# Reading a Nanobody Interface on a Bacterial DUF302 Protein

The target is a DUF302 domain-containing protein from Bacteria, and the binder is a nanobody, a single antibody domain that makes most of its contacts through three loops, CDR1 to CDR3. Each round below changes one or more binder residues in the best design so far, called the template. Every structure here, and the direction of every change in binding, is a computer prediction that no experiment has confirmed.

Target sequence: MRPEDCPRGPQKGTSLFYIVESSKSFYEACFDLDPVIQRLGFVILHTYDFSEILSRKGIGLDEECQVFEICNYRYAEKMLATDMQLSLTMPWRISIFTENGATKISLARPSTMLAELGENAELSRIASEIEAKMVMIVDETR

Starting nanobody: QVQLVETGGGLVQPGGSLRLSCTASGFTFDEYWMTWYRQAPGKQRELVAVIRGYGGRTNYTDSVRGRFTISRDNTKNMVYLQMNSLKPEDTAVYYCNVYGTSSWGQGTQVTVSS

Computed backbone of the complex, before any changes:
């Protein structure tokens, strides 16, 4: 493969993630996130406290990392009715973590994850709508 | 189905102590953060304390730090709030909650008055 034909990296002007810094502590951000998720129509299906998960296995992590698996059942139904392979893109994820003394609130963009699955106007609209709400969740929590 | 039942509230004089208990069921208890919130009349519900799952690390709102202690017993699916040096400002209904859920019990009233 030639340099001008390089494998895809992050697309120009496109990011895989939306990440913002917060002046809140890790705990404040975690507790402020929960009601915002619910108000914007999502539920938390599960959370992962990676600092504690790793600590239980004897592995130290110097930073905090809480991952939230979120879902909106109506959006999930629409995506799966379109293509069951989309189960591999769900549930949607928000992460709150610390890095060099700063709290960060982040999401993985549904639009980027779905770009590789083909062209479907309804799916693209749904992914954009989900992403817009996830961005609102992150922005309202920051 | 998450179910939470708070007990142990009551009337107490300033400087006194109470121990609240919360019985939890319907989920894998030791994987989740457990929290206490309180709501005073005319005020919004506020976080009081959190205890994390596996390692049991804790955190507290500043107004109770050093006076309240959250703990858990994973064998009994119980979370506790030991409340010492109580002040009139601690008067509220206290609720336990599983972090990341909308499930709330009836709460338990704590009243601190001279």
């Amino acid at each position: 493969m030639r340099p001008e034909d390089c494998p895809r990296g992050p697309q120009k002007g496109t990011s895989l993630f939306y990440i913002v810094e917060s002046s809140k502590s890790f705990y404040e951000a975690c507790f402020d996130l929960d009601p915002v998720i619910q108000r914007l129509g999502f539920v938390i299906l599960h959370t992962y406290d990676f600092s504690e998960i790793l600590s239980r296995k004897g592995i130290g992590l110097d930073e905090e990392c809480q991952v939230f698996e979120i879902c909106n059942y109506r959006y999930a139904e629409k995506m799966l009715a379109t293509d069951m392979q989309l189960s591999l893109t769900m549930p949607w994820r928000i992460s709150i973590f610390t890095e060099n003394g700063a709290t960060k609130i982040s999401l993985a963009r549904p639009s980027t994850m779905l770009a590789e699955l083909g062209e479907n106007a309804e799916l693209s609209r749904i992914a954009s709508e989900i992403e817009a709400k996830m961005v609102m969740i992150v922005d309202e929590t920051r | 189905q998450v179910q939470l039942v708070e007990t142990g509230g009551g009337l107490v004089q300033p400087g006194g102590s109470l121990r609240l208990s919360c019985t939890a069921s319907g989920f894998t208890f030791d994987e989740y953060w457990m929290t206490w919130y309180r709501q005073a009349p005319g005020k919004q519900r506020e976080l009081v304390a959190v205890i994390r799952g596996y390692g049991g690390r804790t955190n507290y709102t500043d107004s109770v730090r050093g006076r309240f202690t959250i703990s858990r017993d994973n064998t009994k699916n119980m979370v506790y709030l030991q409340m010492n040096s109580l002040k009139p400002e601690d008067t509220a209904v206290y609720y336990c909650n599983v972090y990341g859920t909308s499930s709330w019990g009836q709460g338990t009233q704590v009243t601190v008055s001279s």

Residues are numbered sequentially along each chain as shown, not by an antibody numbering scheme.

In the starting model, the nanobody sits over a patch with two characters. One part is greasy and aromatic: target Phe26, Tyr27, Cys30 and Phe31, on a helix, with Phe68 on a nearby strand. Binder Trp33 in CDR1 covers much of it, helped by Thr35, the framework residue Leu47, Val50 in CDR2 and Tyr99 in CDR3. The other part is acidic: target Asp49, Glu52 and Glu64, which face two CDR2 arginines, Arg52 and Arg57. At the edges, binder Tyr54 packs against target Arg56, binder Tyr32 hydrogen-bonds to target His46, and the backbone of binder Gly100 hydrogen-bonds to target Asp34.

## Arg52→Thr + Arg57→Lys

What happens when one CDR2 arginine becomes a small neutral residue and the other becomes lysine?

Result: the pair ranks far lower in silico, and the starting design remains the template. Arg52 forms salt bridges with target Asp49, Glu52 and Glu64 and also contacts Tyr27, while Arg57 pairs with Glu52 and Glu64 and hydrogen-bonds to Ser51. The variant has no reliable modelled pose, so its new contacts cannot be read. Threonine carries no charge, and losing a positive charge beside three acids probably hurts. The pair does not show how much the lysine contributes.

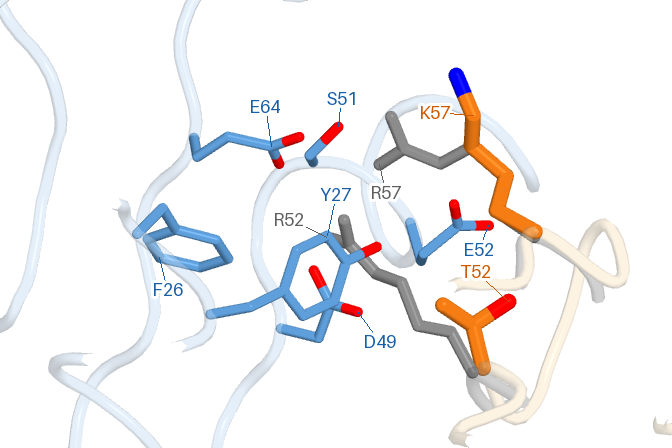
Arg52→Thr and Arg57→Lys laid onto the earlier design's pose, with the old side chains in gray, the new ones in orange and target residues including Asp49, Glu52 and Glu64 in blue. Here and below, any dashes link polar atoms that lie close in one sampled model; the text counts only contacts that most of the models share.

## Arg52→Lys + Tyr54→Phe

What if position 52 keeps its positive charge on a different side chain, while the CDR2 tyrosine at 54 loses its hydroxyl?

Result: this pair outperforms the starting design in silico and becomes the new template. Lys52 keeps the salt bridges with target Asp49 and Glu64 but gives up the one with Glu52. Phe54 still packs on Arg56, now also touches Glu52 and Ser55, and its backbone hydrogen-bonds to Glu52. Nearby, the backbones of binder Asp30 and Gly53 gain hydrogen bonds to Arg56 and Glu52. The gain may come from this closer fit of CDR2, but the two substitutions were not separated.

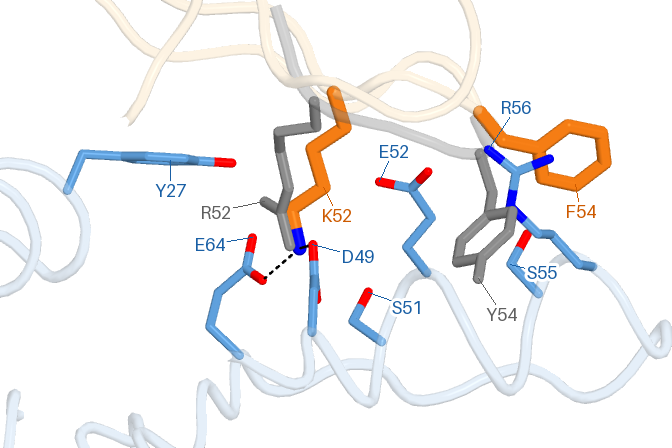
Arg52→Lys and Tyr54→Phe beside target residues including Asp49, Glu52, Arg56 and Glu64.

## Thr35→Val + Phe54→Arg + Tyr99→Phe

Can the design take a greasier CDR1 residue, a charged residue at 54 and a CDR3 tyrosine without its hydroxyl?

Result: predicted binding is weaker, and the template stays. Val35 packs on target Phe31 just as Thr35 did, and Phe99 reaches Cys30 and Phe68 as well as Phe31. The visible trouble is in CDR2, where Arg54 places a positive charge close to target Arg56. The backbone hydrogen bonds from binder Asp30 and Gly53 also disappear. Repulsion between like charges is a reasonable inference, though the three substitutions are judged only together.

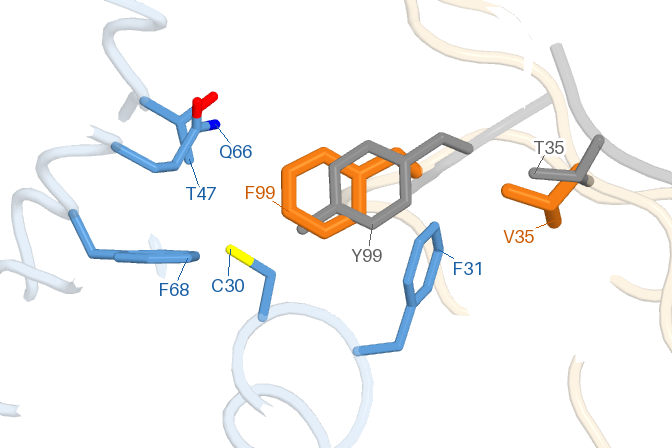
Tyr99→Phe and Thr35→Val near target Cys30, Phe31, Thr47, Gln66 and Phe68.

## Gly53→Asn

Does the CDR2 glycine at 53 have room for a polar side chain?

Result: the predicted effect is strongly negative, so the template is unchanged. Gly53 contributes through its backbone, which hydrogen-bonds to target Glu52. With asparagine, the modelling does not settle on a trustworthy pose, and the fate of that bond is unknown. Glycine is the smallest and most flexible residue, so the loop may depend on that freedom here.

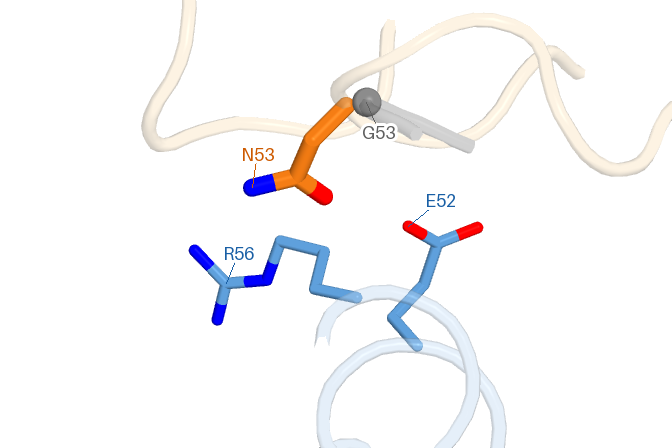
Gly53→Asn near target Glu52 and Arg56.

## Glu31→Tyr + Phe54→Glu

How does the interface respond when CDR1 loses an acid and CDR2 gains one?

Result: the variant ranks far lower, and the template carries on. Glu31 makes only marginal contact with target Arg56, whereas Phe54 packs on Glu52, Ser55 and Arg56. No dependable pose emerges for the pair. An acid at 54 could attract Arg56 but would also sit near the like-charged Glu52, which may be part of the problem. The contribution of Tyr31 cannot be separated.

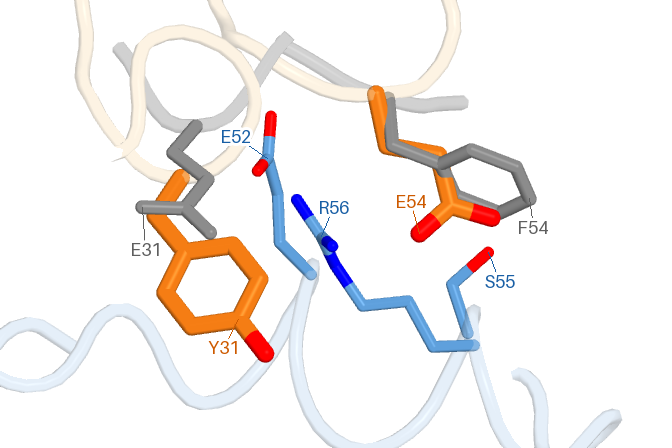
Phe54→Glu and Glu31→Tyr near target Glu52, Ser55 and Arg56.

## Phe54→Pro

What does proline do at position 54, in the middle of CDR2?

Result: it underperforms the template by a wide margin in silico and is not kept. Phe54 offers both an aromatic side chain and a backbone hydrogen bond to target Glu52. Proline removes the ring, stiffens the chain and has no backbone N–H to donate. Any of these could matter, but the variant's pose is too uncertain to show which.

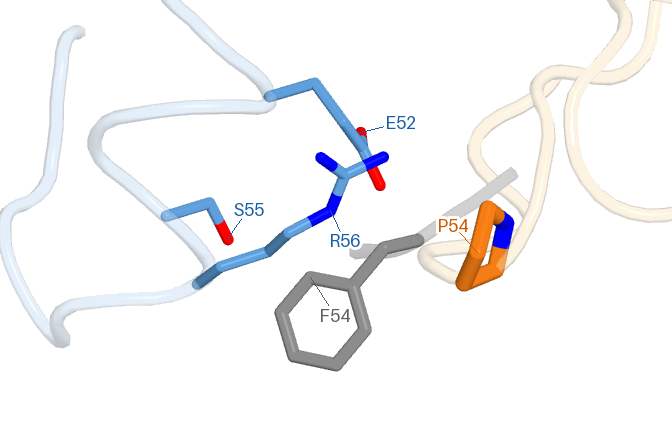
Phe54→Pro near target Glu52, Ser55 and Arg56.

## Gly55→Thr + Arg57→Lys + Thr101→Ser

Can CDR2 use a small hydroxyl side chain at 55, together with lysine at 57 and a slightly smaller CDR3 residue at 101?

Result: predicted binding is stronger, and this triple becomes the template. Gly55 had only brushed target Ser55. Thr55 packs on Glu52 and hydrogen-bonds to it through both backbone and side chain. Lys57 keeps the salt bridge with Glu64 but loses Arg57's hydrogen bonds to Ser51 and to the backbones of Leu61 and Glu63. Residue 101 has no steady target contact before or after. The new polar contacts at 55 are the likeliest source of the gain, but no variant isolates them.

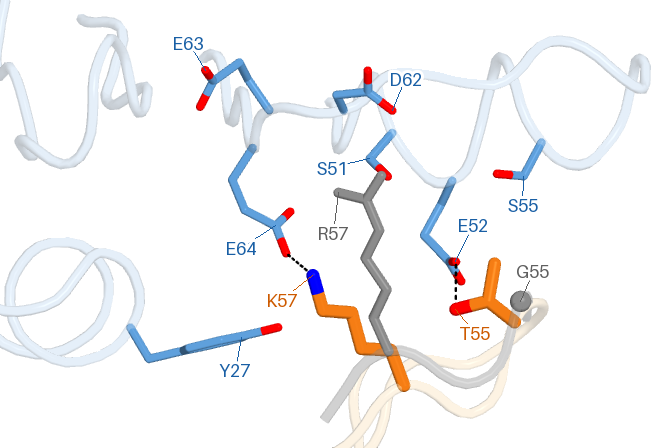
Arg57→Lys and Gly55→Thr near target residues including Ser51, Glu52, Ser55 and Glu64.

## Trp33→Ile + Val50→Leu + Tyr99→Phe

Can smaller or simpler greasy side chains cover the aromatic patch?

Result: the triple ranks far lower, leaving the template in place. Trp33 packs on target Phe26, Tyr27, Cys30, Phe31, Asp49 and Gln66 and hydrogen-bonds to Asp49. Ile33 keeps only the packing on Asp49. Leu50 still touches Tyr27 but no longer Phe31, while Phe99 loses the hydrogen bond to the backbone of Cys30 and reaches Gln66 and Phe68 instead. The largest visible loss is at 33, where isoleucine is probably too small to replace tryptophan, although the other changes may contribute.

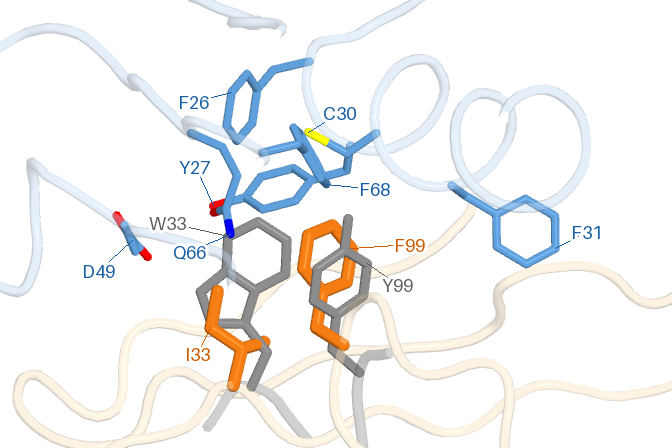
Trp33→Ile and Tyr99→Phe near target residues including Tyr27, Phe31, Asp49 and Gln66.

## Phe54→Gln

Would a polar, uncharged side chain serve at position 54?

Result: predicted binding is far weaker, and Phe54 stays in the template. The contacts change less than the ranking does. Gln54 keeps the backbone hydrogen bond to target Glu52 and the packing on Arg56, and it swaps Ser55 for Glu52. Binder Asp30 loses its backbone hydrogen bond to Arg56. Glutamine lacks an aromatic ring, which may matter beside Arg56, but these contacts do not fully explain so large a drop.

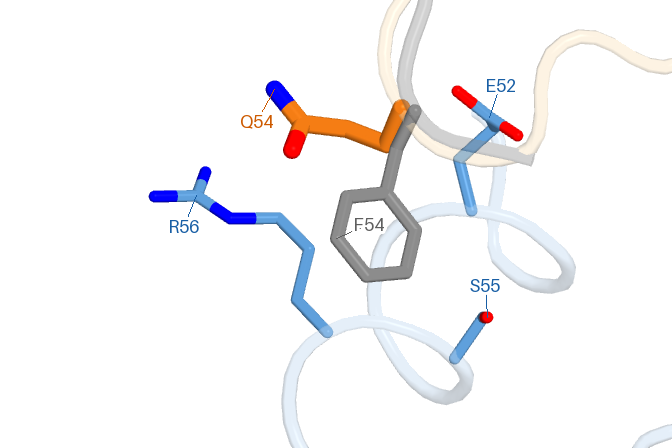
Phe54→Gln near target Glu52, Ser55 and Arg56.

## Trp33→Leu + Phe54→Gln + Tyr99→Val

What if all three loops lose an aromatic residue at once?

Result: the variant falls far below the template in silico and is set aside. Trp33 and Tyr99 cover the greasy patch around target Phe31, and Phe54 sits by Arg56. The model gives no reliable pose to compare. Losing so much aromatic surface is a plausible cause, and glutamine at 54 had already ranked far lower alone, so this result says little about 33 or 99 individually.

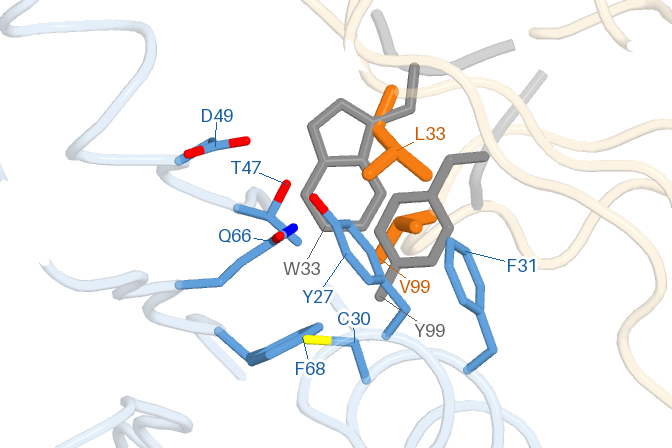
Trp33→Leu and Tyr99→Val near target residues including Tyr27, Phe31, Asp49 and Phe68.

## Gly100→Arg

Can CDR3 make use of a long, positively charged side chain at position 100?

Result: this single substitution outperforms the template in silico and is carried forward. Gly100 had only grazed target Asp34. Arg100 forms a salt bridge with Asp34, hydrogen-bonds to the backbone of Ile44 and packs on Ile44 too. Opposite charges meeting where there was almost no contact probably account for the gain, and no other change competes for the credit.

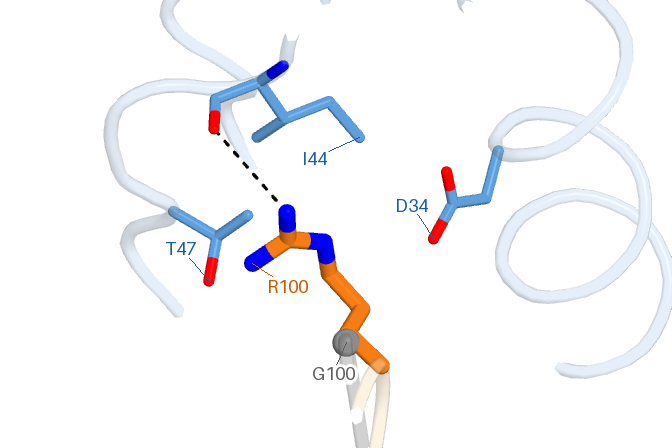
Gly100→Arg near target Asp34, Ile44 and Thr47.

## Lys52→Thr + Arg100→Leu

What becomes of the design when two positive charges, one in CDR2 and one in CDR3, are replaced by neutral side chains?

Result: it ranks far lower, and the template holds. Thr52 still packs on target Tyr27 and Glu52 and hydrogen-bonds to Glu52, but the salt bridges with Asp49 and Glu64 are gone. Leu100 packs on Asp34 and Ile44 without the salt bridge or the hydrogen bond. Small gains elsewhere, such as Lys57 bonding to Ser51, do not compensate. Lost charge pairing is the likely reason, shared between the two sites in an unknown proportion.

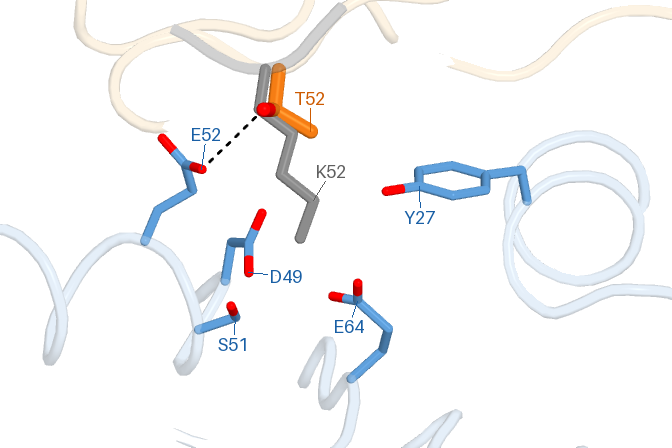
Lys52→Thr near target Tyr27, Asp49, Ser51, Glu52 and Glu64.

## Val50→Ala + Phe54→Met + Lys57→Asn

Can CDR2 accept a smaller residue at 50, a flexible greasy one at 54 and a neutral one at 57?

Result: the predicted effect is strongly negative, and the template does not change. Ala50 still packs on target Tyr27 and adds Phe31. Met54 keeps the backbone hydrogen bond to Glu52 and the contact with Arg56. Asn57 hydrogen-bonds to Glu64 and, through its backbone, to Tyr27, but the salt bridge with Glu64 is lost. That missing charge pair may contribute, yet the contacts alone do not account for such a large fall.

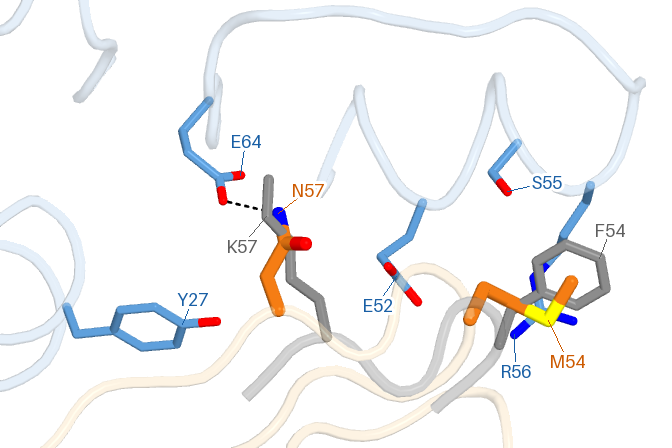
Phe54→Met and Lys57→Asn near target Tyr27, Glu52, Ser55, Arg56 and Glu64.

## Gly53→Thr + Phe54→Tyr + Asn59→His

How does CDR2 fare with a branched residue at 53, a tyrosine back at 54 and a histidine at 59?

Result: predicted binding is weaker, so the template is retained. Thr53 has no steady target contact, and the backbone hydrogen bonds that residues 53, 54 and 55 made to target Glu52 are all missing. Tyr54 still packs on Arg56, and His59 packs on Tyr27 as Asn59 did. Bulk at 53 may disturb the loop, but the three changes cannot be told apart.

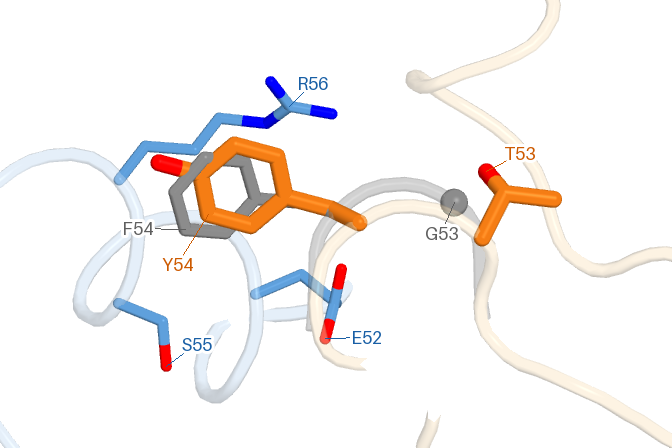
Phe54→Tyr and Gly53→Thr near target Glu52, Ser55 and Arg56.

## Phe54→Leu

Is a greasy side chain enough at position 54, or does the ring matter?

Result: leucine ranks lower than phenylalanine, and the template stands. Leu54 keeps every listed contact of Phe54: the backbone hydrogen bond to target Glu52 and the packing on Ser55 and Arg56. The recorded loss is elsewhere, in the salt bridge between binder Lys57 and target Glu64. Since leucine is greasy but not aromatic, the ring itself may be worth something beside Arg56.

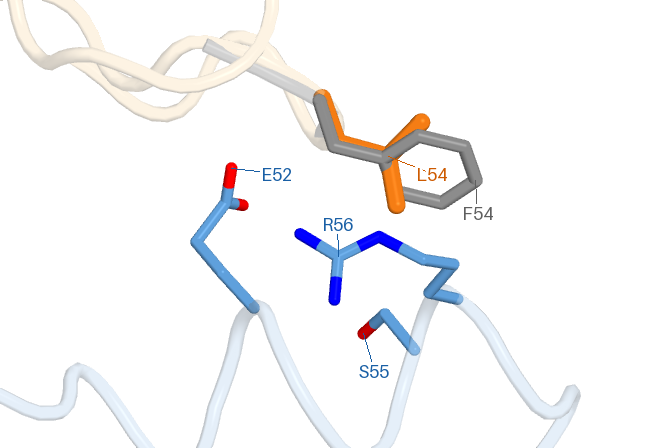
Phe54→Leu near target Glu52, Ser55 and Arg56.

## Tyr99→Asp

What does an acidic side chain do at the CDR3 position facing the greasy patch?

Result: it underperforms badly in silico, and Tyr99 remains in the template. Tyr99 packs on target Phe31. Asp99 loses that contact and makes only a faint one with Thr47. Binder Arg100 shifts as well, now packing on Phe31 rather than Ile44. A small charged side chain is probably a poor match for an aromatic, greasy surface.

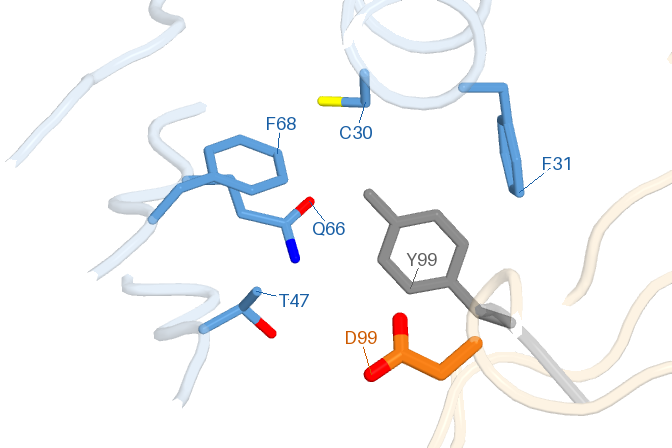
Tyr99→Asp near target Cys30, Phe31, Thr47, Gln66 and Phe68.

## Asp30→Asn + Glu31→Val + Val50→Ser

Can CDR1 shed two acids while CDR2 swaps a greasy residue for a small polar one?

Result: the triple ranks far lower, and the template is kept. Asp30 hydrogen-bonds to target Arg56 through its backbone, Glu31 touches Arg56 only lightly, and Val50 packs on Tyr27. No pose is reliable enough to follow these contacts. Losing negative charge near Arg56 and greasy surface near Tyr27 could both hurt, but the blame cannot be divided.

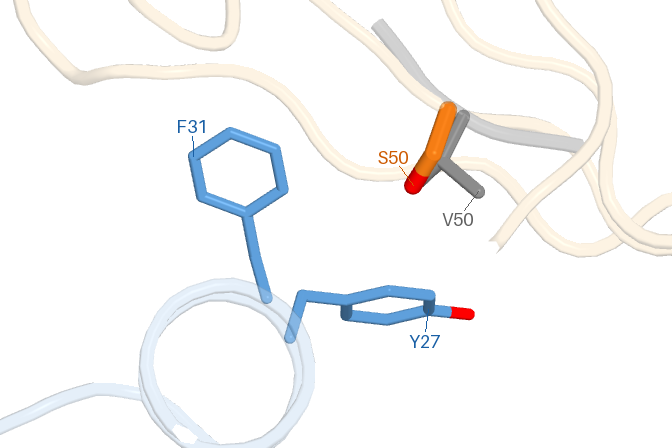
Val50→Ser near target Tyr27 and Phe31.

## Tyr32→Asn

Does the CDR1 tyrosine at 32 still matter in the current template?

Result: the two designs rank about level, and the template keeps Tyr32. In the starting model this residue touched target His46, but in the current template it has no steady target contact, and Asn32 has none either. A swap outside the working interface would be expected to change little.

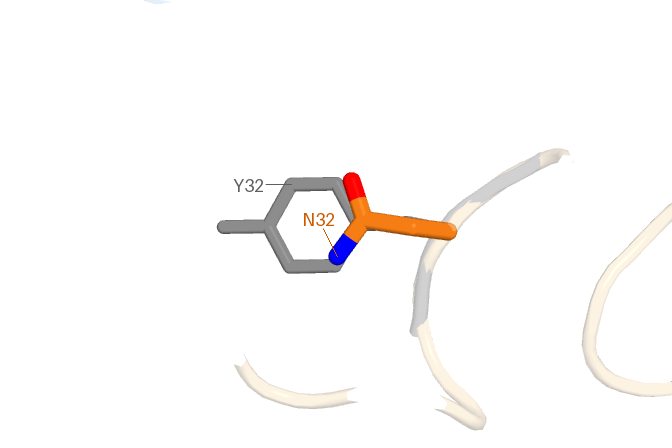
Tyr32→Asn, with no target residue close enough to be drawn.

## The final design

The last template is the overall best, and it ranks far higher than the starting nanobody in silico. It carries Arg52→Lys, Tyr54→Phe, Gly55→Thr, Arg57→Lys, Gly100→Arg and Thr101→Ser. Confidence in its modelled interface is moderate.

Final nanobody: QVQLVETGGGLVQPGGSLRLSCTASGFTFDEYWMTWYRQAPGKQRELVAVIKGFTGKTNYTDSVRGRFTISRDNTKNMVYLQMNSLKPEDTAVYYCNVYRSSSWGQGTQVTVSS

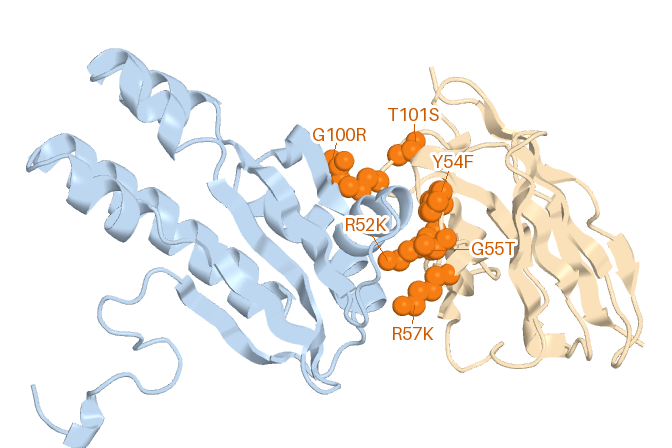
The whole final complex, with the target in pale blue, the binder in pale orange and the side chains that differ from the start as orange spheres.

## What this target wants from a binder

The predictions favor a binder that covers the greasy patch with aromatic residues and meets the surrounding acids with positive charge.

For the patch around target Tyr27 and Phe31, Trp33 is the broadest contact. Both smaller replacements ranked far lower, though always alongside other changes. Tyr99 also looks worth keeping: aspartate alone was strongly unfavorable, while phenylalanine and valine were tried only in losing combinations. Val50 supports the same area, but its own contribution was never isolated.

For the acids, the predictions favor lysine at 52, facing target Asp49 and Glu64. Threonine there lost twice, each time with a partner change. Position 57 seems to want a positive charge facing Glu64, and lysine is compatible with the best design. Arg100, facing Asp34, has the clearest support because it improved the ranking by itself.

In the middle of CDR2, phenylalanine is the best residue tried at 54. Leucine, glutamine and proline each ranked lower alone, and arginine, glutamate, methionine and tyrosine did so in combinations. Gly53 is best left alone, since asparagine was strongly unfavorable there. Thr55 adds hydrogen bonds to target Glu52 and belongs to a winning combination, so it is promising but unproven individually.

What to avoid, then, is neutralizing the positive charges, putting acid against the greasy patch, or adding bulk at Gly53. Position 32 appears free to vary, at least between tyrosine and asparagine.